# Side-chain swaps in an antibody against 8-oxo-dGTP diphosphatase

A loop glutamate of 8-oxo-dGTP diphosphatase, met by serine, histidine and arginine from an antibody Fv, marks the site examined here. All structures and outcomes are computed predictions, and none is measured in the laboratory.

Target: MKIIDVAVGVIKRDNQIFISKRADELHQGGLWEFPGGKVEQQETVEQATARELLEEIGIKVLEQSEFMLIEHDYGDKQVRLHIQLIDKFLNEPSGKEGQRTQWVAIENLHLLAFPAANKAIIEKLESVF

Starting Fv: VH: QVQLQESGPGLVKPSETLSLTCTVSGFSVSYNSIHWVRQAPGKGLEWLGVIYIESITEYNTPFTSRLTISVDTSKNQFSLKLSSVTAADTAVYYCARRTSGWGFHWGQGTLVTVSS VL: EIVLTQSPDFQSVTPKEKVTITCRASQSVKLMLHWYQQKPDQSPKLLIKHATELASGIPSRFSGSGSGTDFTLTINSLEAEDAATYYCQQFKSSPRTFGQGTKLEIK

Here is the predicted structure of the unmutated complex.
């Protein structure tokens, strides 16, 4: 069984979370998501998070911390989602790759369509904050 | 794995500058912040400040005029300087790495006594 | 700043006893509260995160409860090694503040 590590950035400012939306042509198009990507070889989760967030939304991460670790079994592989909380950063986030983006109040996250795999993230955010 | 170790002089005279170092391993200094917290004898914990990536700092309000936190990435070292010390600055000083939420993974601490 | 007030300041306890320690916040911190254990001459150790989640490697006799302004740390069937000072810490707002501490001593 192959294990894939994915860094997922939860960008928080005050009571709001920054989210993005895939283009309709991609897998799960039309759903909101958190920015992130695969952890590359010889890369830590912190390095991957910082790299992916700079590339996708143009922010420089100043501090991050592990919020959750979520494991999903997809048969021939296991995906581990490293959910990193980002609450100190430079620059205003935007969709650097042309994706739609928005800030959403934590209390309203449940009103938006996310992939089922992200449900636990939203529940914990609404619970803790 | 993750280790933080404080070091410093142990004794500092009043009105002088307290200087401490925090040597770290097991994580990248280029991608992590370091916090400083102190504990006066028989008293509770007091957050002093943090140095973020790009040498951006944030100090607790009472210390803004006296405190300097810095980093030397080539040595994996963080430094704290507190100027114009008095007996009230006698404490165990800790460096700490932020973990889950705003929890901390702490160094061992080093006692600094301010005395004539 | 948010003030955390713990109760009691000190408690002399007997092994196997159930012990409760409280922390009251001056304003709601929801679940943005941690508990630390500090044994003599040691650094603080994270015990409970997010008010109710047991930290890795912490024995199940420890538990946390509460939300908002009122929080409780419970030790079911106290052991001698639990003699320590316990602190709550809030992280809702800067500066991050700690309670004044609760010291437990074994009789």
């Amino acid at each position: 069984m192959k294990i894939i590590d994915v860094a997922v950035g939860v960008i928080k400012r005050d009571n709001q979370i920054f989210i993005s939306k895939r283009a309709d042509e991609l897998h799960q198009g039309g759903l909101w998501e958190f920015p992130g990507g695969k952890v590359e070889q010889q890369e830590t989760v912190e390095q991957a998070t910082a790299r992916e967030l700079l590339e996708e939304i143009g922010i420089k991460v100043l501090e991050q911390s592990e919020f959750m670790l979520i494991e999903h079994d997809y048969g021939d592989k296991q995906v581990r989602l490293h959910i990193q909380l980002i609450d100190k950063f430079l620059n205003e986030p935007s969709g650097k790759e042309g994706q739609r983006t928005q800030w959403v109040a934590i209390e309203n996250l449940h009103l938006l369509a996310f992939p089922a795999a992200n449900k636990a993230i939203i529940e914990k955010l609404e619970s803790v904050f | 794995q993750v280790q933080l170790q404080e070091s410093g002089p142990g004794l500092v005279k009043p009105s002088e500058t307290l200087s401490l170092t925090c040597t770290v391993s097991g994580f990248s200094v280029s991608y992590n912040s370091i916090h400083w917290v102190r504990q006066a004898p028989g008293k509770g914990l007091e957050w002093l400040g943090v140095i973020y990536i790009e040498s951006i700092t944030e100090y607790n309000t009472p210390f803004t005029s006296r405190l300097t936190i810095s980093v030397d990435t080539s040595k994996n070292q963080f430094s704290l300087k507190l100027s114009s010390v008095t007996a009230a600055d006698t404490a165990v000083y800790y460096c700490a790495r932020r973990t889950s939420g705003w929890g901390f993974h702490w160094g061992q601490g080093t006692l600094v006594t301010v005395s004539s | 700043e948010i003030v955390l007030t713990q109760s009691p300041d000190f408690q002399s306890v007997t092994p196997k006893e159930k012990v409760t320690i409280t922390c009251r916040a001056s304003q709601s911190v929801k679940l943005m509260l941690h508990w630390y254990q500090q044994k003599p001459d040691q650094s603080p150790k994270l015990l409970i995160k997010h008010a109710t989640e047991l930290a890795s490697g912490i024995p199940s006799r420890f538990s946390g409860s509460g939300s908002g302004t009122d929080f409780t740390l419970t030790i079911n069937s106290l052991e001698a090694e639990d003699a320590a000072t316990y602190y709550c810490q809030q992280f809702k707002s800067s500066p991050r503040t700690f309670g004044q501490g609760t010291k437990l001593e074994i009789k």

Numbering is sequential along each chain, with H: for heavy, L: for light and no prefix for the target. Initially the heavy chain surrounds the glutamate, E63, while the light chain covers the terminal V128 and F129. Each round modifies the parent, the best design so far.

## Round 1: H:V50H + H:S100K

This pair is predicted to impair binding severely. In the parent, H:V50 in CDR-H2 grazes E63, and H:S100 in CDR-H3 grazes E66. Larger side chains may not fit there, but the variant cannot be placed reliably, so the cause is uncertain.

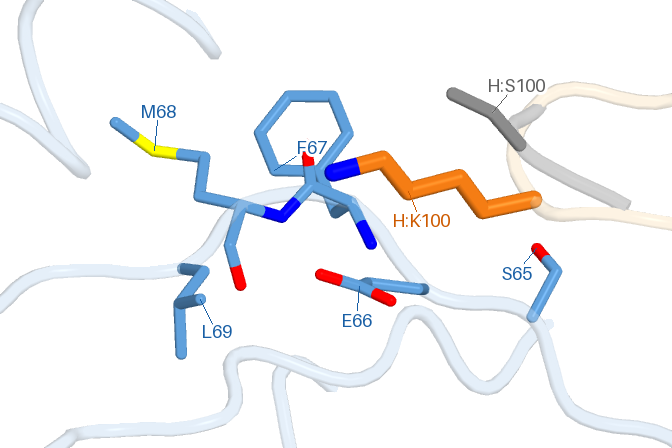
H:S100K overlaid on the parent's pose near S65, E66 and F67, with the old side chain gray, the new one orange and target residues blue. In every panel, a dashed line is a polar contact in that particular model; the text goes by what most predictions agree on, which may be fewer bonds.

## Round 2: H:Y31T + L:L31I

These swaps are predicted to impair binding greatly. H:Y31 in CDR-H1 lies against helical Q47 and A50, and L:L31 in CDR-L1 against V128. Threonine's shorter reach or isoleucine's different branching could spoil that packing, though no dependable pose shows it.

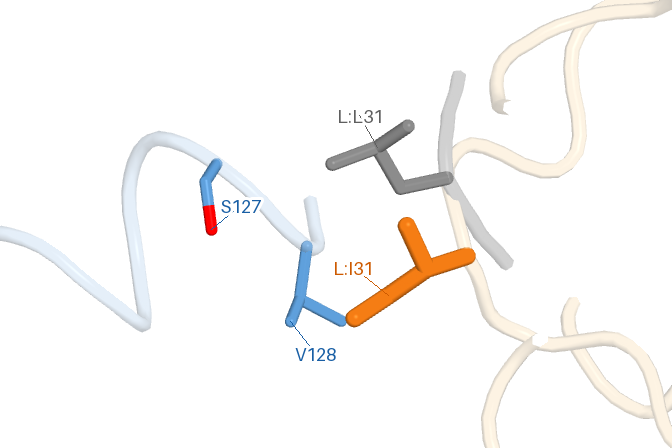
L:L31I beside S127 and V128.

## Round 3: H:N32H + H:E54Y

Together these are predicted to improve binding, and the variant becomes the parent. H:H32 in CDR-H1 rests against E46, where asparagine had no steady contact. In CDR-H2, H:Y54 gives up a salt bridge to K60 but covers both K60 and L62, whose aliphatic surfaces plausibly suit a ring.

Elsewhere H:R97 loses its salt bridge to E46, while the backbones of H:I53, H:T99 and H:G101 gain hydrogen bonds to L62, S65 and E66, respectively. Neither swap can be credited alone.

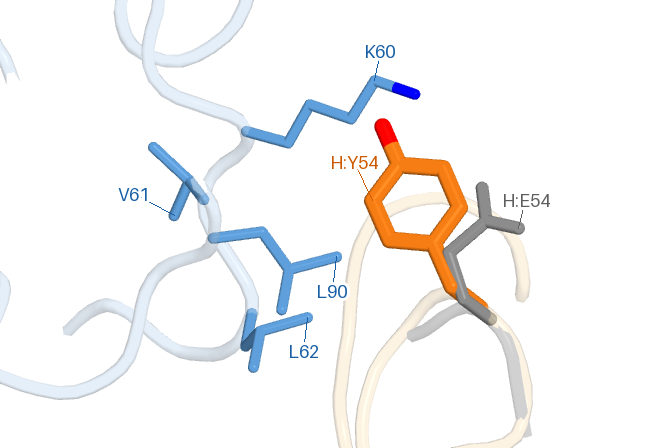
H:E54Y beside K60 and L62.

## Round 4: H:I53T + H:Y54K

The combination is predicted to impair binding sharply. H:T53 still touches L62 but trades the backbone pairing with it for a hydrogen bond to the V61 backbone. H:K54 keeps L62 and loses K60, perhaps through charge repulsion. The backbone bonds from H:T99 and H:W102 to S65 also disappear.

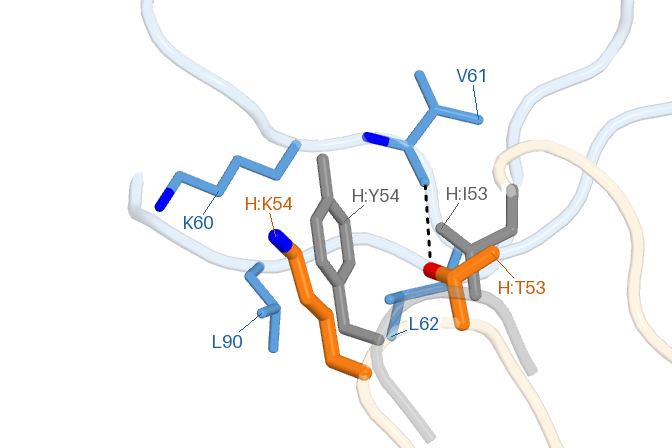
H:I53T + H:Y54K near K60, V61 and L62.

## Round 5: H:W102P + L:M32A

These replacements are predicted to impair binding. H:W102 in CDR-H3 spans E63, Q64, S65, L85 and D87, whereas proline, small and lacking a backbone NH, only brushes S65 and E66. L:A32 retains contact with F129 and adds a backbone bond to V128. That and other new bonds apparently fail to offset the lost packing and the lost backbone bonds of H:I53 and H:T99.

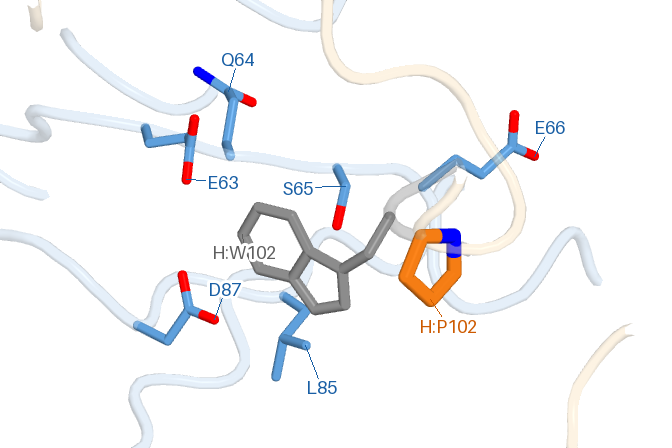
H:W102P near S65, E66, L85 and D87.

## Round 6: H:E58Y + L:L31M

Making both swaps is predicted to impair binding greatly. H:E58 in CDR-H2 forms a salt bridge with K88, while neutral tyrosine finds no lasting partner. L:M31 still meets V128, but without leucine's backbone bond to it or contact with S127. CDR-H3 also loses backbone bonds to S65 and E66, so the damage may be distributed.

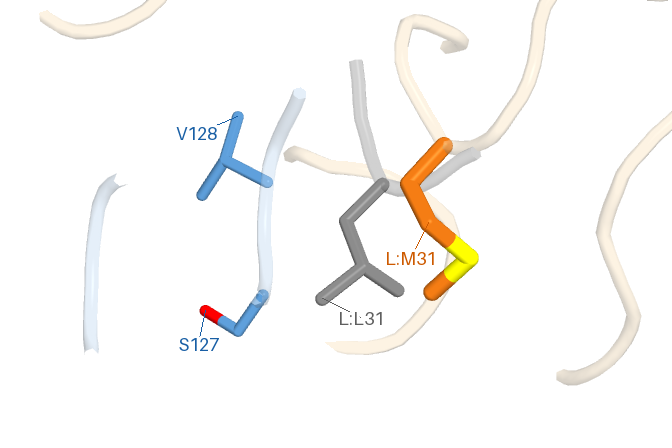
L:L31M beside S127 and V128.

## Round 7: H:E58W + L:H50M

This pair is also predicted to impair binding severely. H:W58 forfeits the K88 salt bridge. L:M50 in CDR-L2 keeps histidine's contacts with F67 and V128 and adds K124, while H:W102 exchanges its bond to S65 for one to D87. The charge pair lost both here and in round 6 is a likely cause, although neither round isolates it.

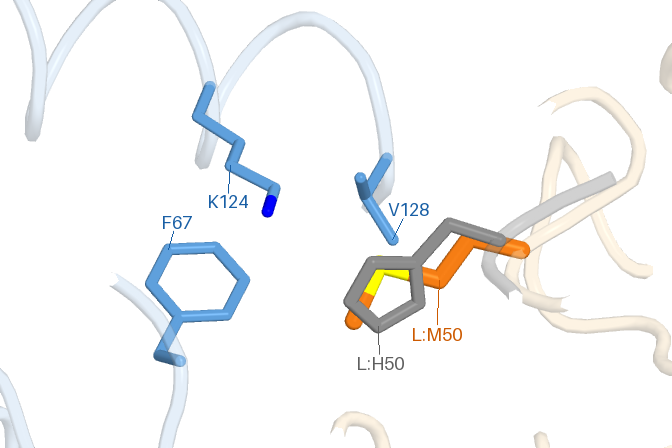
L:H50M among F67, K124 and V128.

## Round 8: H:Y54N + H:R98E

These swaps are predicted to impair binding drastically. Asparagine removes the ring covering K60 and L62, and glutamate replaces the CDR-H3 arginine lying against E63. Repulsion between the acids is plausible, but the variant has no trustworthy pose in which to check it.

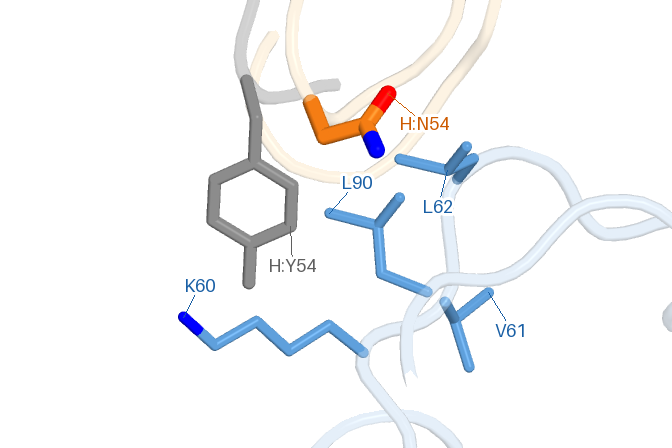
H:Y54N overlaid on the parent's pose near K60 and L62.

## Round 9: H:Y52E + H:I56L

Changing these CDR-H2 residues is predicted to impair binding greatly. In the parent, H:Y52 contacts L62, E63 and K88, and H:I56 contacts L62 and L90. The variant's placement is unresolved, but an acid beside E63 and the hydrophobic L62 seems a poor match.

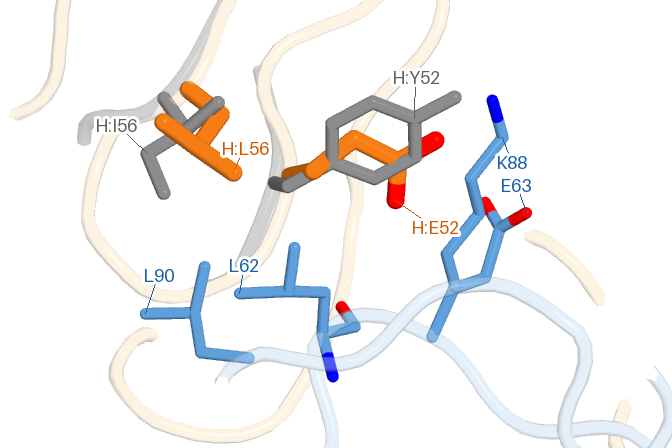
H:Y52E + H:I56L overlaid on the parent's pose near L62, E63, K88 and L90.

## Round 10: H:Y31H + H:W102L

The pair is predicted to leave binding about unchanged, and the parent stays. H:H31 only skims Q47, where tyrosine covered E46, Q47 and A50. H:L102 retains just L85 from tryptophan's broad footprint, and the backbone bonds to S65 go. The contacts do not explain why these losses cost so little.

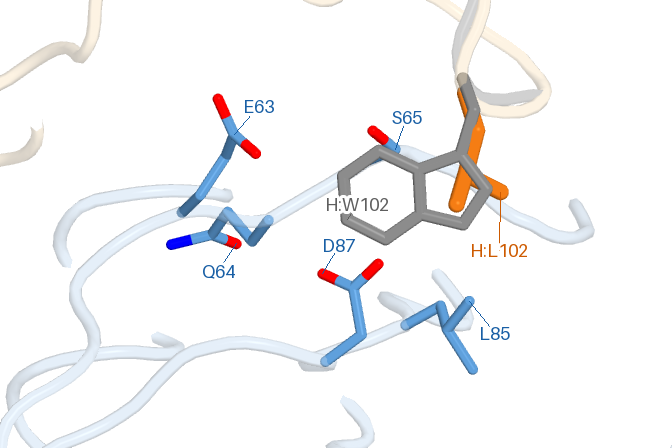
H:W102L near S65, L85 and D87.

## Round 11: H:Y52L + L:R96Y

These swaps are predicted to improve binding, and both are carried forward. H:L52 meets L62, E63 and K88 as tyrosine did, so those contacts need no ring. In CDR-L3, L:Y96 replaces arginine's salt bridge to E63 with a hydrogen bond to K88. Removing a positive charge near that lysine may help, as may leucine's compactness.

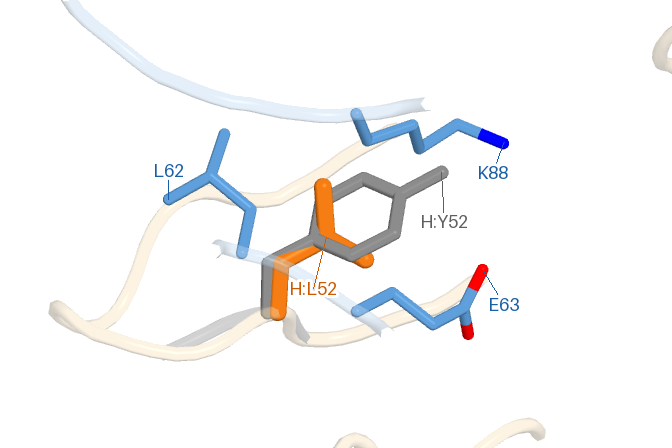
H:Y52L against L62, E63 and K88.

## Round 12: H:L52F + L:V29D

This combination is predicted to impair binding. H:F52 keeps the same partners, and neither L:V29 nor L:D29 steadily touches the target. Although H:R98 gains a salt bridge to D87, L:L31 lets go of V128 and L:Y96 of K88. Aspartate may disturb CDR-L1 from within, or phenylalanine may crowd the K88 region.

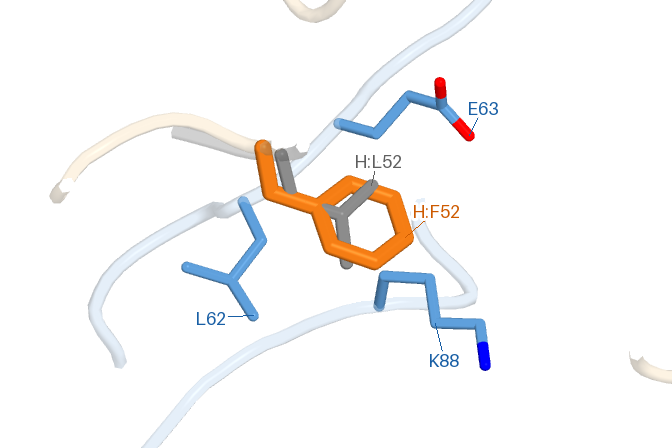
H:L52F against L62, E63 and K88.

## Round 13: H:S33N + H:I53V

Together the swaps are predicted to impair binding severely. H:N33 in CDR-H1 stays against E63 but loses serine's hydrogen bond to it, bonding instead to the L62 backbone. Since H:V53 preserves isoleucine's packing and backbone pairing with L62, the lost bond to E63 is the likelier explanation.

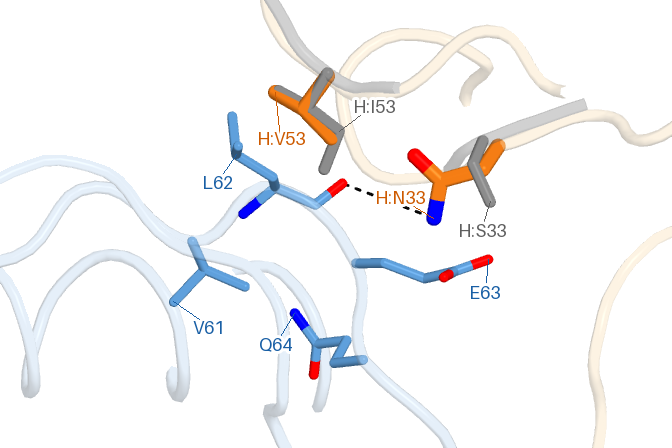
H:S33N + H:I53V beside L62 and E63.

## Round 14: H:I53L + H:W102Q

This pair is predicted to improve binding and supplies the new parent. H:L53 maintains the packing and backbone bond with L62. H:Q102 covers less than tryptophan but keeps L85 and hydrogen-bonds to S65 and the E66 backbone. H:S100 now bonds to E66 and L:H50 reaches K124, while H:T99 loses its bond to S65. A flexible amide plausibly suits this strand's polar groups, though leucine may contribute too.

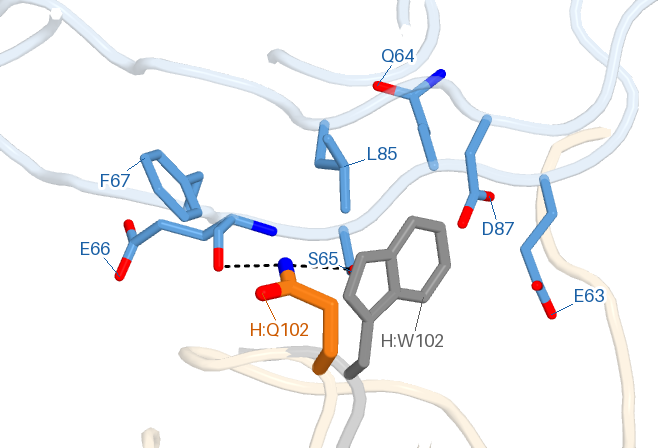
H:W102Q near S65, E66 and L85.

## Round 15: H:Q102W + L:M32Q

These replacements are predicted to impair binding. The restored tryptophan touches L85 and D87 without glutamine's hydrogen bonds. H:S100 loses its bond to E66, and H:Y31 withdraws from E46 and A50. L:Q32 still meets F129, so the result supports a role for H:Q102, although a polar replacement for methionine could also suit F129 less well.

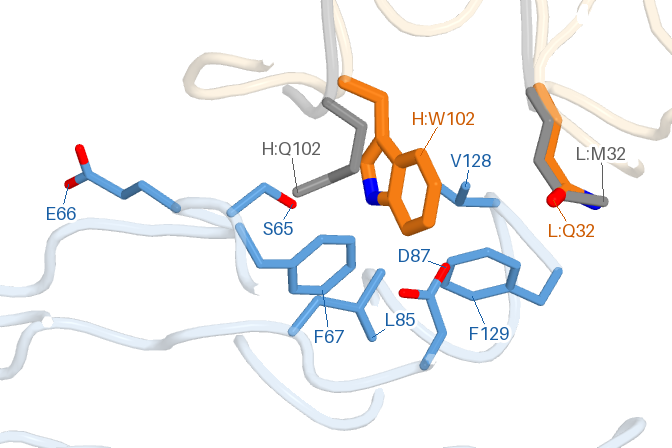
H:Q102W + L:M32Q with S65, E66, L85, D87 and F129.

## Round 16: H:G101R + H:Q102V

The adjacent swaps are predicted to impair binding greatly. H:R101 loses glycine's backbone pairing with E66, and H:V102, with no polar side chain, scarcely reaches S65 and E66. H:S100 and H:Y31 suffer the same losses as in round 15, though H:R98 gains contacts with S65 and D87. Added bulk and branching may keep CDR-H3 from lying along the strand.

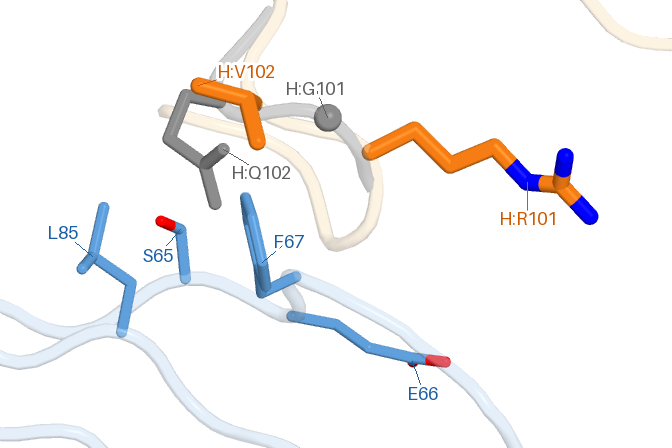
H:G101R + H:Q102V near S65, E66 and L85.

## H:N32H + H:Y52L + H:I53L + H:E54Y + H:W102Q + L:R96Y

The best design comes from round 14 and includes the swaps of rounds 3 and 11. Its interface is confidently modelled, and it is predicted to bind far better than the starting Fv.

Final Fv: VH: QVQLQESGPGLVKPSETLSLTCTVSGFSVSYHSIHWVRQAPGKGLEWLGVILLYSITEYNTPFTSRLTISVDTSKNQFSLKLSSVTAADTAVYYCARRTSGQGFHWGQGTLVTVSS VL: EIVLTQSPDFQSVTPKEKVTITCRASQSVKLMLHWYQQKPDQSPKLLIKHATELASGIPSRFSGSGSGTDFTLTINSLEAEDAATYYCQQFKSSPYTFGQGTKLEIK

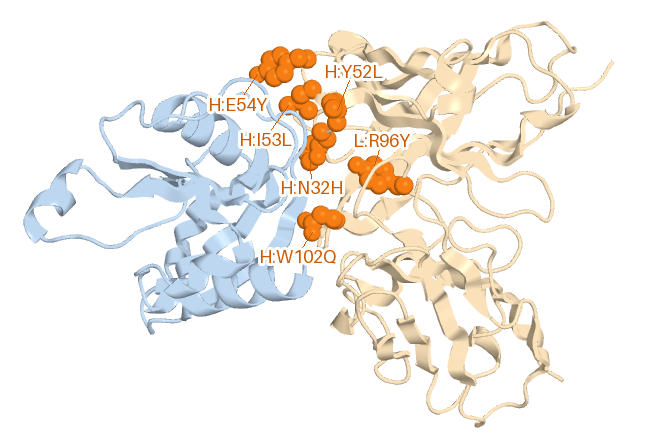
The final complex, with the target pale blue, the binder pale orange and side chains that differ from the start as orange spheres.

The predictions favor hydrogen-bond donors and positive charge around E63, supplied by H:S33, H:H35 and H:R98. Beside it, L62 suits a hydrophobic cover of H:L52, H:L53, H:Y54 and H:I56, while K88 takes an acid at H:E58 and a hydroxyl at L:Y96. Along S65 and E66, the favored arrangement is small H:S100 and H:G101 followed by the amide of H:Q102. At the margins, the rings of H:Y31 and H:H32 meet the E46 helix, and L:L31, L:M32 and L:H50 enclose the hydrophobic terminus.

Because the swaps come in pairs, preferences at single positions remain inferences. Within that limit, the predictions argue against acids facing E63, lysine beside K60, aromatics replacing the acid at K88, a longer side chain at H:S33, and CDR-H3 changes that break the backbone pairing with E66.